Designing a minibinder against bacterial deoxyribose-phosphate aldolase

The target is a bacterial deoxyribose-phosphate aldolase, with this sequence: MSSELAKKIDHTLLKADTTKEQIQKLCKEAKSYGFFSVCINPYWVPAAKQELTGSSVRVCSVVGFPLGANTSELKAFETQQLLRAGVHEIDMVMNTGALKSGLDLEVLEDIERVIQAAKSCPVKVIIETAVLSEEEKVRASEICVKAGAAFVKTSTGFMGGGATVEDIKLIRLTVGSLMGIKASGGVKTYEQAMQLLEAGATRLGCSQSVAIMKEVSS

The starting design is a 65-residue minibinder: MSQDDLDYKAERAHYATIRFLRRVAEIIATGGNVRSRSKKKPKHKLTFAEQIEEAIEDYLELLAD

In silico complex, binder last:
């Protein structure tokens, strides 16, 4: 029960002012609770890899984060650097401005550049649902499928809002049964986590993961 | 090889396989009218067979990674 939930959690700390001690604590918590991964800014990947040596906990990091407006060449370079640092999964941010501009081929190629640079490393694409209309969520999700992304991810945590059951259901309907869906942003309680999984999420991005796990053990 | 290493390899293979199968399905559904994903853009539009071969080569490369 609790180990099943823990294995679906990317234990997240992406604040700009994150300290080394906070990274060490994050990694210690992930080992203790058996979380799937830690999700951290690129600078901290080597420190997390060292802290997690010998454990099963994966390291996830971010590309083009949080705005998604970096050039595709720069996103591909970030991806290559993360692979050299030993990252296990990558969360990239889609170019929402290009999507809203109707530049769908540009959005597709941006994602393809990151996926190609990532080789066999799974890529999750953050579409930033809080700034998208329903039509835009569908179109962004379809582009993610076409590009070969491993997951559609809802939110950076930086643009307000967060994962909703309605958005997870819409994404699942759009992408089919085989695509991963990562729900993130505002996931604070066990009830929220379970509702998002029931709606079709297969991964959760959580900063309040320990509090969630303490609800299960009580 | 540890169980965790095997699990991670299996996870990567899982995603690579889904990506390959979706790409093949797209080639079939469009009658061989998909964009090449090669870093070197070909001078000619790829045939159906060449598109399948490209998809297979990319898949095998991912599995070897």
């Amino acid at each position: 029960m609790s180990s099943e939930l823990a294995k679906k959690i990317d234990h997240t700390l992406l604040k700009a002012d994150t300290t080394k001690e906070q990274i060490q604590k994050l990694c210690k918590e992930a080992k203790s609770y058996g979380f799937f991964s830690v999700c951290i800014n690129p600078y901290w990947v080597p420190a997390a890899k060292q802290e997690l040596t010998g454990s099963s906990v994966r390291v996830c990091s971010v590309v083009g984060f949080p705005l998604g407006a970096n050039t595709s060449e720069l996103k591909a370079f970030e991806t290559q650097q993360l692979l050299r640092a030993g990252v296990h999964e990558i969360d990239m941010v889609m170019n929402t401005g290009a999507l809203k501009s109707g530049l769908d081929l540009e959005v597709l190629e941006d994602i393809e550049r990151v996926i190609q640079a990532a080789k066999s490393c799974p890529v999750k694409v953050i579409i930033e649902t809080a700034v998208l209309s329903e039509e835009e969520k569908v179109r962004a999700s379809e582009i993610c499928v076409k590009a070969g992304a491993a997951f559609v991810k809802t939110s950076t945590g930086f643009m307000g809002g967060g994962a909703t059951v309605e958005d997870i259901k819409l994404i699942r309907l759009t992408v089919g049964s085989l695509m991963g869906i990562k729900a993130s942003g505002g996931v604070k309680t066990y009830e929220q986590a379970m509702q998002l999984l029931e709606a079709g999420a297969t991964r959760l991005g959580c900063s309040q993961s320990v509090a969630i796990m303490k609800e299960v053990s009580s | 090889m540890s169980q965790d290493d095997l699990d991670y390899k299996a996870e990567r293979a899982h995603y690579a396989t889904i990506r390959f199968l979706r790409r093949v399905a797209e080639i079939i559904a469009t009658g061989g009218n998909v964009r090449s994903r090669s870093k070197k853009k070909p001078k000619h539009k790829l045939t159906f067979a060449e598109q399948i071969e490209e998809a297979i080569e990319d898949y095998l490369e991912l599995l070897a990674d």

All structures and binding effects described here are predicted by computation, and none has been measured.

The first design changes the binder's K to H at position 39 and D to S at position 65, and it underperforms the start in silico. The binder's D65 lies against the target's K119 and S120 and hydrogen bonds to S120, whereas the shorter serine makes no lasting contact. Position 39 shifts from the target's Q116 to R113, and the binder's E11 loses its salt bridge to the target's R58. Either mutation could be responsible, and the start remains the current lead.

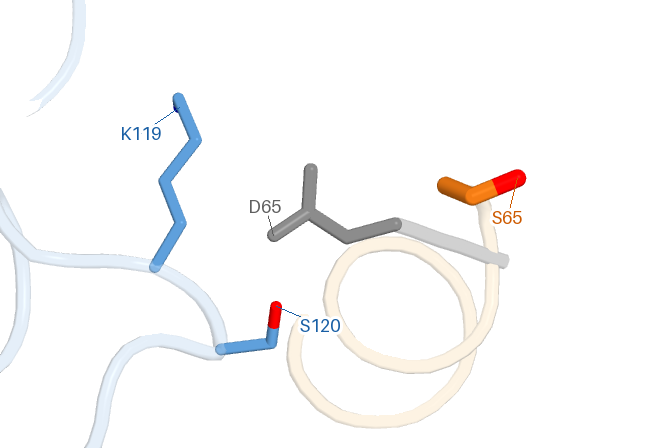
D to S at binder position 65, with the old side chain in gray, the new one in orange and the target's K119 and S120 in blue. In every panel, a dashed line is a polar contact in that particular model; the description keeps to bonds found in a majority of the models.

Changing R to V at position 12 and D to Q at position 65 gives a poorer predicted binder than the current lead. Valine still touches the target's S120 but cannot make the arginine's hydrogen bond to it. Glutamine keeps the contacts of the binder's D65, though not its negative charge, which may matter near the target's K119. Neither mutation is kept.

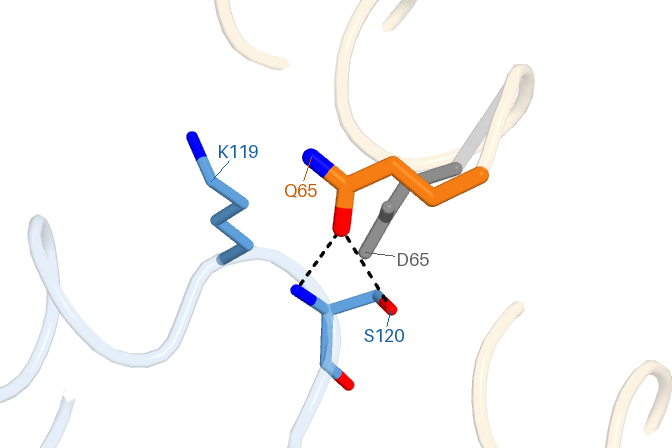
D to Q at binder position 65, beside the target's K119 and S120.

With H to Y at position 14 and R to F at position 22, the design is predicted to bind more tightly. The binder's R22 only grazes the target's V145, L178 and M179, a nonpolar patch that offers little to a charged side chain. Phenylalanine settles against V145 and M179, while tyrosine at 14 hydrogen bonds to the backbone of the target's L178, where histidine had no stable partner. Both gains plausibly help, despite the binder's R19 losing touch with the target's I115. This design becomes the current lead.

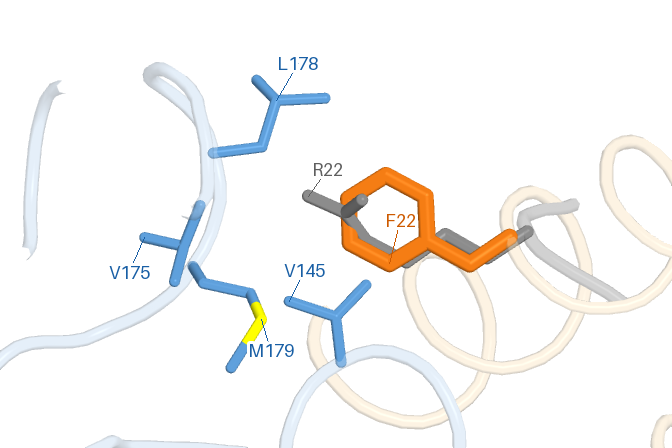
R to F at binder position 22, among the target's V145, V175, L178 and M179.

Next come E to N at position 11 and D to T at position 65, which together underperform the current lead in silico. The binder's E11 rests against the target's F36, uncomfortably near the like-charged E89. Asparagine removes that charge but also the contact. Threonine retains a hydrogen bond to the target's S120 while giving up the backbone bond and the packing against K119 and S120. The lost contacts seem to outweigh any electrostatic relief, and both mutations are dropped.

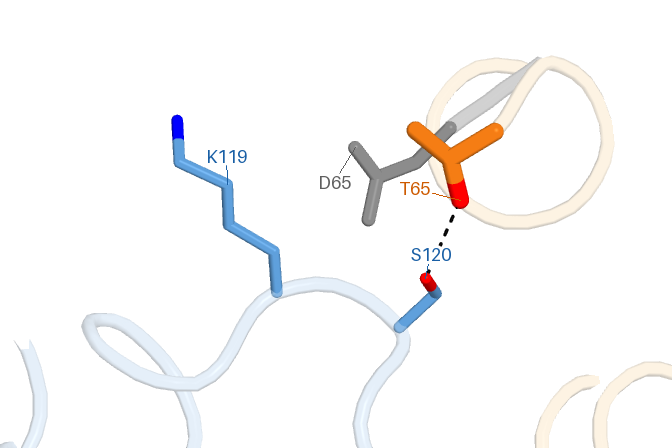
D to T at binder position 65, near the target's K119 and S120.

A design with Y to F at position 15 and R to K at position 37 is on a par with the current lead in silico. Phenylalanine covers the target's P122, A150 and F151 as tyrosine does, suggesting that the hydroxyl adds little. Lysine preserves the salt bridge to the target's E112 and the hydrogen bond to its K146 backbone. The binder's R19 regains the target's I115 and the binder's E26 pairs with the target's K146, but with no net benefit the lead is unchanged.

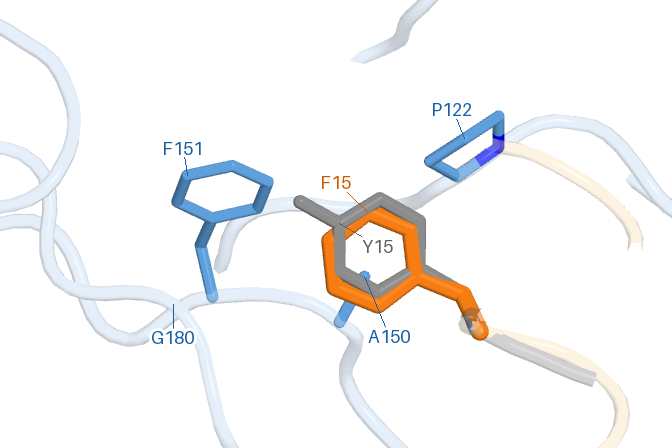
Y to F at binder position 15, with the target's P122, A150, F151 and G180.

When Y goes to E at position 8 and Y to K at position 15, the design is predicted to bind far more weakly. It cannot be placed reliably on the target, so only the old contacts are informative. The binder's Y8 lies along the target's R58 and H88, and its Y15 covers the nonpolar surface of the target's P122, A150 and F151. Flexible, charged side chains are probably poor substitutes for those flat rings. The current lead stays.

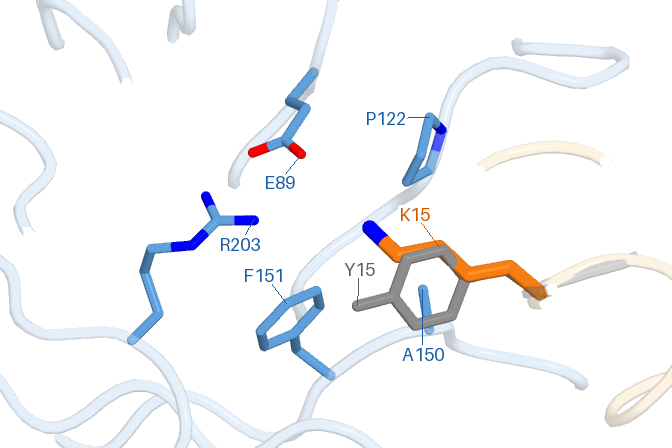
Y to K at binder position 15, with the variant laid onto the earlier design's pose near the target's E89, P122, A150, F151 and R203.

Combining E to N at position 11 with R to Y at position 12 yields a much poorer predicted binder. Asparagine only brushes the target's F36. Tyrosine keeps the arginine's contact with the target's P122 but abandons S120 and hydrogen bonds to the H88 backbone. The binder's D4 and D5 gain polar contacts with the target's S56 and R58, while its F22 and D65 come away from the target's M179 and K119, respectively. Such scattered changes suggest that the binder has shifted in its site. Neither mutation is carried forward.

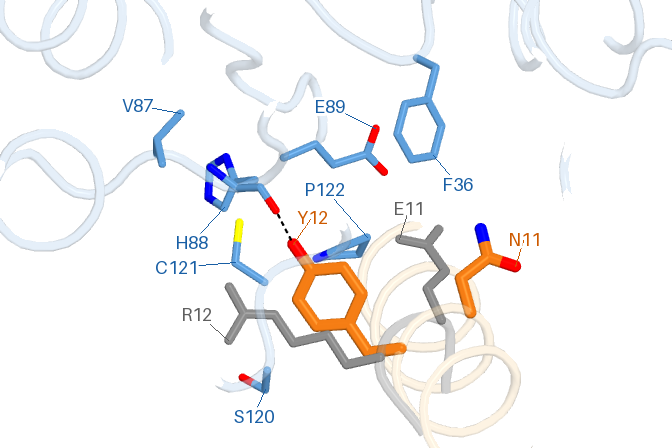
R to Y at binder position 12 and E to N at position 11, near the target's F36, H88, S120 and P122.

The design carrying Y to F at position 8 and L to F at position 62 underperforms the current lead in silico. The binder's F8 keeps the target's R58 and H88 and also reaches F36, which the binder's E11 no longer touches. Its F62 meets the target's K119 and S120 just as leucine does. The binder's D4 and D5 even gain salt bridges to the target's K7 and R58, so the contacts do not explain the decline. The lead is retained.

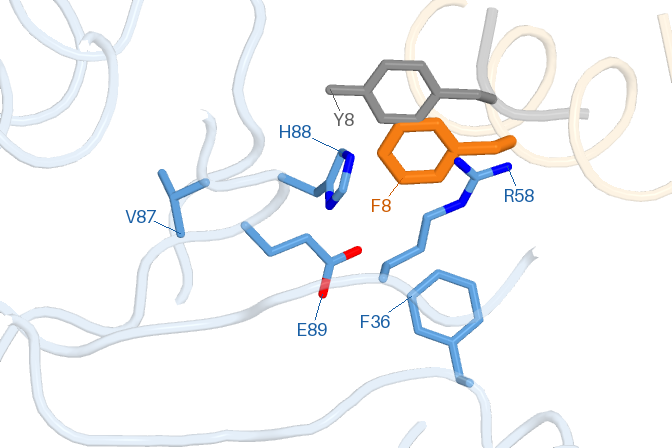
Y to F at binder position 8, with the target's F36, R58, V87, H88 and E89.

Mutating Y to L at position 15 and E to M at position 26 leaves the design predicted to bind much more weakly, and no dependable binding mode emerges. The binder's E26 has only a glancing contact with the target's K146, so suspicion falls mainly on position 15, though the two are not separated. Leucine is nonpolar, but it may lack the breadth to cover the target's P122, A150 and F151. Both mutations are discarded.

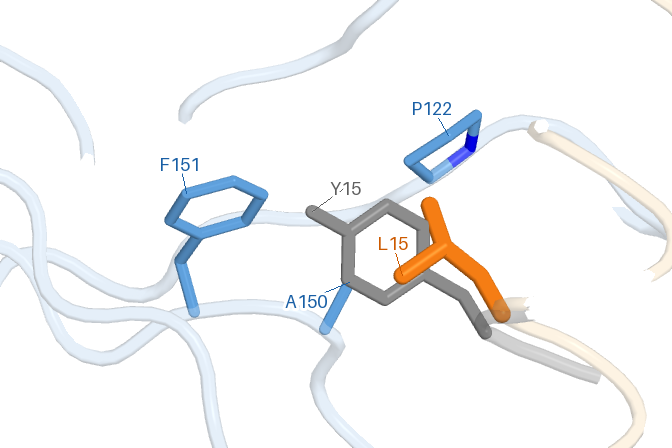
Y to L at binder position 15, beside the target's P122, A150 and F151.

With Y to A at position 15 and R to I at position 35, the design underperforms by a wide margin in silico. Its position on the target is again uncertain. Alanine removes the ring altogether, and isoleucine cannot reproduce the salt bridges from the binder's R35 to the target's E109 and E112. Either could cost something, but the missing ring is what this design shares with those carrying lysine or leucine at 15. The current lead stands.

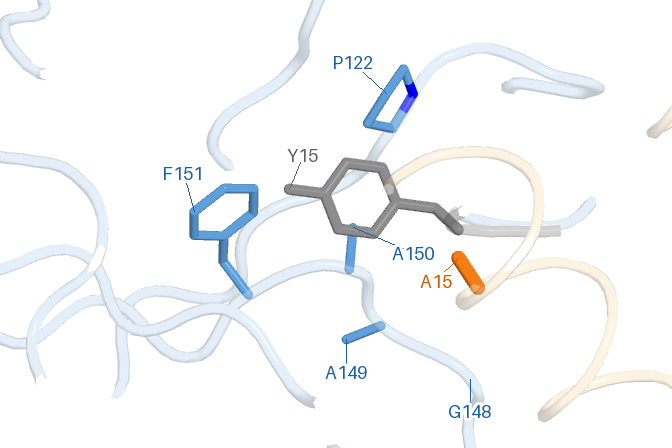
Y to A at binder position 15, with the target's P122, G148, A149, A150 and F151.

Changing Y to W at position 15 and D to Y at position 58 produces a better predicted binder. Tryptophan meets the same target residues, P122, A150 and F151, and its larger ring probably covers them more fully. The binder's Y58 lightly touches the target's I115 and Q116, where aspartate had no regular contact. The binder's R19 gains a hydrogen bond to the target's G148 backbone, and its F22 now reaches the target's L178, although its Y14 loses the bond to that residue's backbone. The credit cannot be divided, and both mutations enter the current lead.

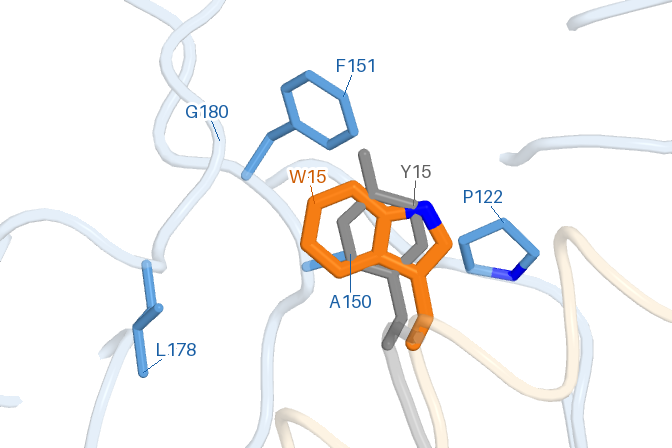
Y to W at binder position 15, with the target's P122, A150, F151, L178 and G180.

Predicted binding is weaker with Y to F at position 14 and F to L at position 22. Leucine keeps the target's L178 and M179 but no longer reaches V145, which fits a patch that prefers a large nonpolar side chain. Position 14 loses what was already a faint contact with the target's L178. The binder's L21 picks up that residue, but its R19 lets go of the target's G148. The current lead is kept.

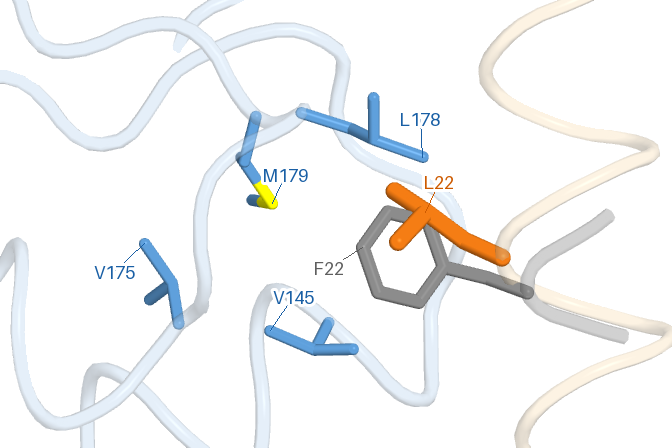
F to L at binder position 22, among the target's V145, V175, L178 and M179.

A design with D to R at position 7 and R to M at position 35 is predicted to bind about as tightly as the current lead. Position 7 only skims the target near R58 with either side chain. Methionine gives up the arginine's packing against the target's L105 and its salt bridge to E112, and the binder's L62 slips off the target's S120. These contacts apparently contribute little, perhaps because exposed ion pairs compete with water. The lead does not change.

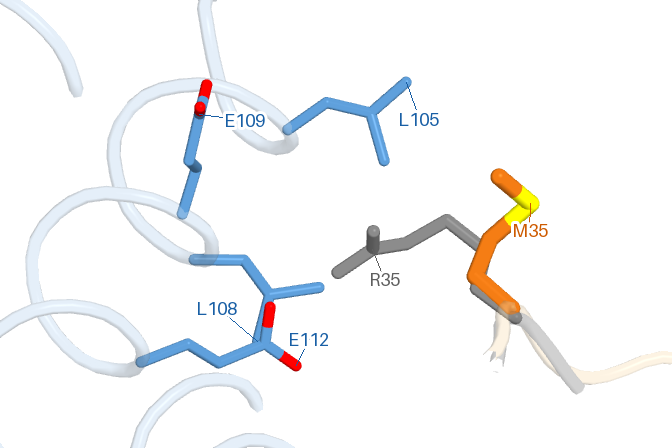
R to M at binder position 35, near the target's L105, L108, E109 and E112.

Replacing R with N at both position 12 and position 19 makes a far poorer predicted binder, with no trustworthy placement on the target. In the current lead, the binder's R12 lies against the target's S120 and hydrogen bonds to it, and its R19 does likewise with the backbone of the target's G148. Asparagine can form hydrogen bonds but is probably too short for these, and it lacks the charge. Which loss matters more is unresolved, and both arginines stay.

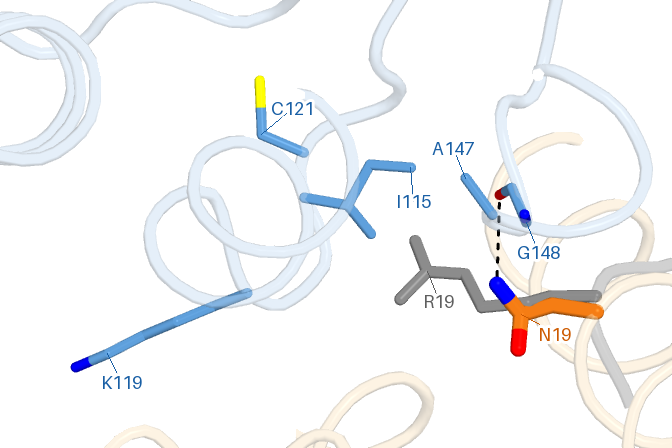
R to N at binder position 19, with the target's I115, K119, C121, A147 and G148.

With R to Y at position 35 and R to K at position 37, the design matches the current lead in silico. Neither new side chain holds on to the target, so the salt bridges to its E112 disappear, along with the contacts to L105 and the K146 backbone. The binder's E11 also sits near the target's like-charged E89. That so little follows suggests this binder loop is peripheral. The mutations are not adopted.

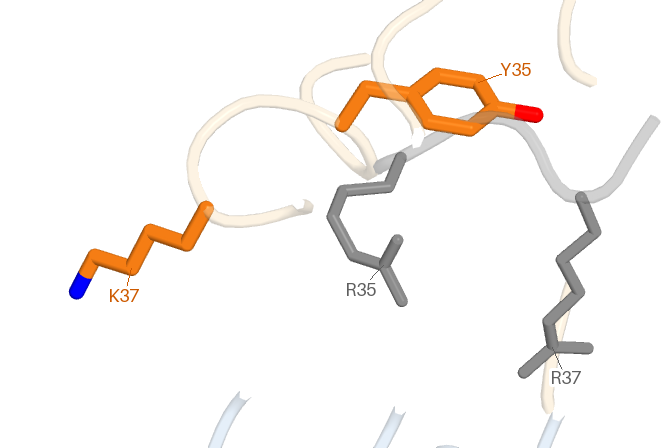
R to K at binder position 37 and R to Y at position 35, with the old binder laid onto the new pose and no target residue close enough to draw.

The best design overall carries H to Y at position 14, Y to W at 15, R to F at 22 and D to Y at 58. It is predicted to bind far more tightly than the start, with a confidently modelled interface, and its sequence is: MSQDDLDYKAERAYWATIRFLFRVAEIIATGGNVRSRSKKKPKHKLTFAEQIEEAIEYYLELLAD

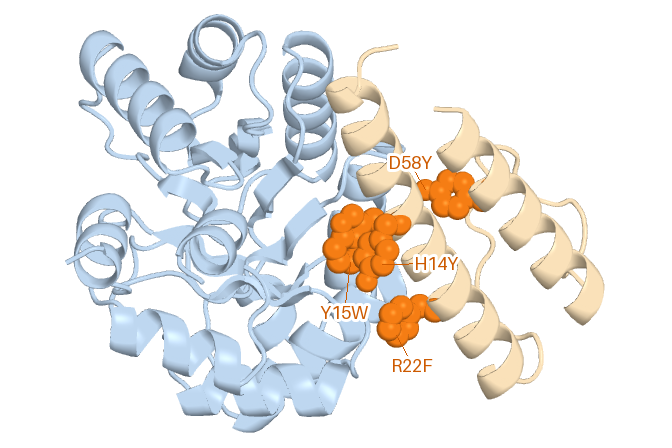
The final complex, with the target in pale blue, the binder in pale orange and the side chains that differ from the start as orange spheres.

For this target, the predictions favor a first helix that presents aromatic rings to two nonpolar patches. Binder position 15 wants a ring over the target's P122, A150 and F151, with tryptophan in the best design and phenylalanine or tyrosine also workable. Position 22 favors phenylalanine against the target's V145, L178 and M179, with the binder's I18 also resting on L178. The tyrosines at 14 and 58 accompany the improvements, but their own contributions are uncertain.

Around these rings, the predictions favor keeping arginine at binder positions 12 and 19, for the target's S120 and G148, and aspartate at 65, for the target's K119 and S120. Tyrosine at 8 suits the target's R58 and H88, and the acidic side chains at 4 and 11 pair with that same R58. The loop at binder positions 35 and 37 appears more forgiving. The changes to avoid are a nonaromatic residue at 15, a smaller or charged one at 22, and the loss of R12 or D65, bearing in mind that each was only seen alongside another mutation.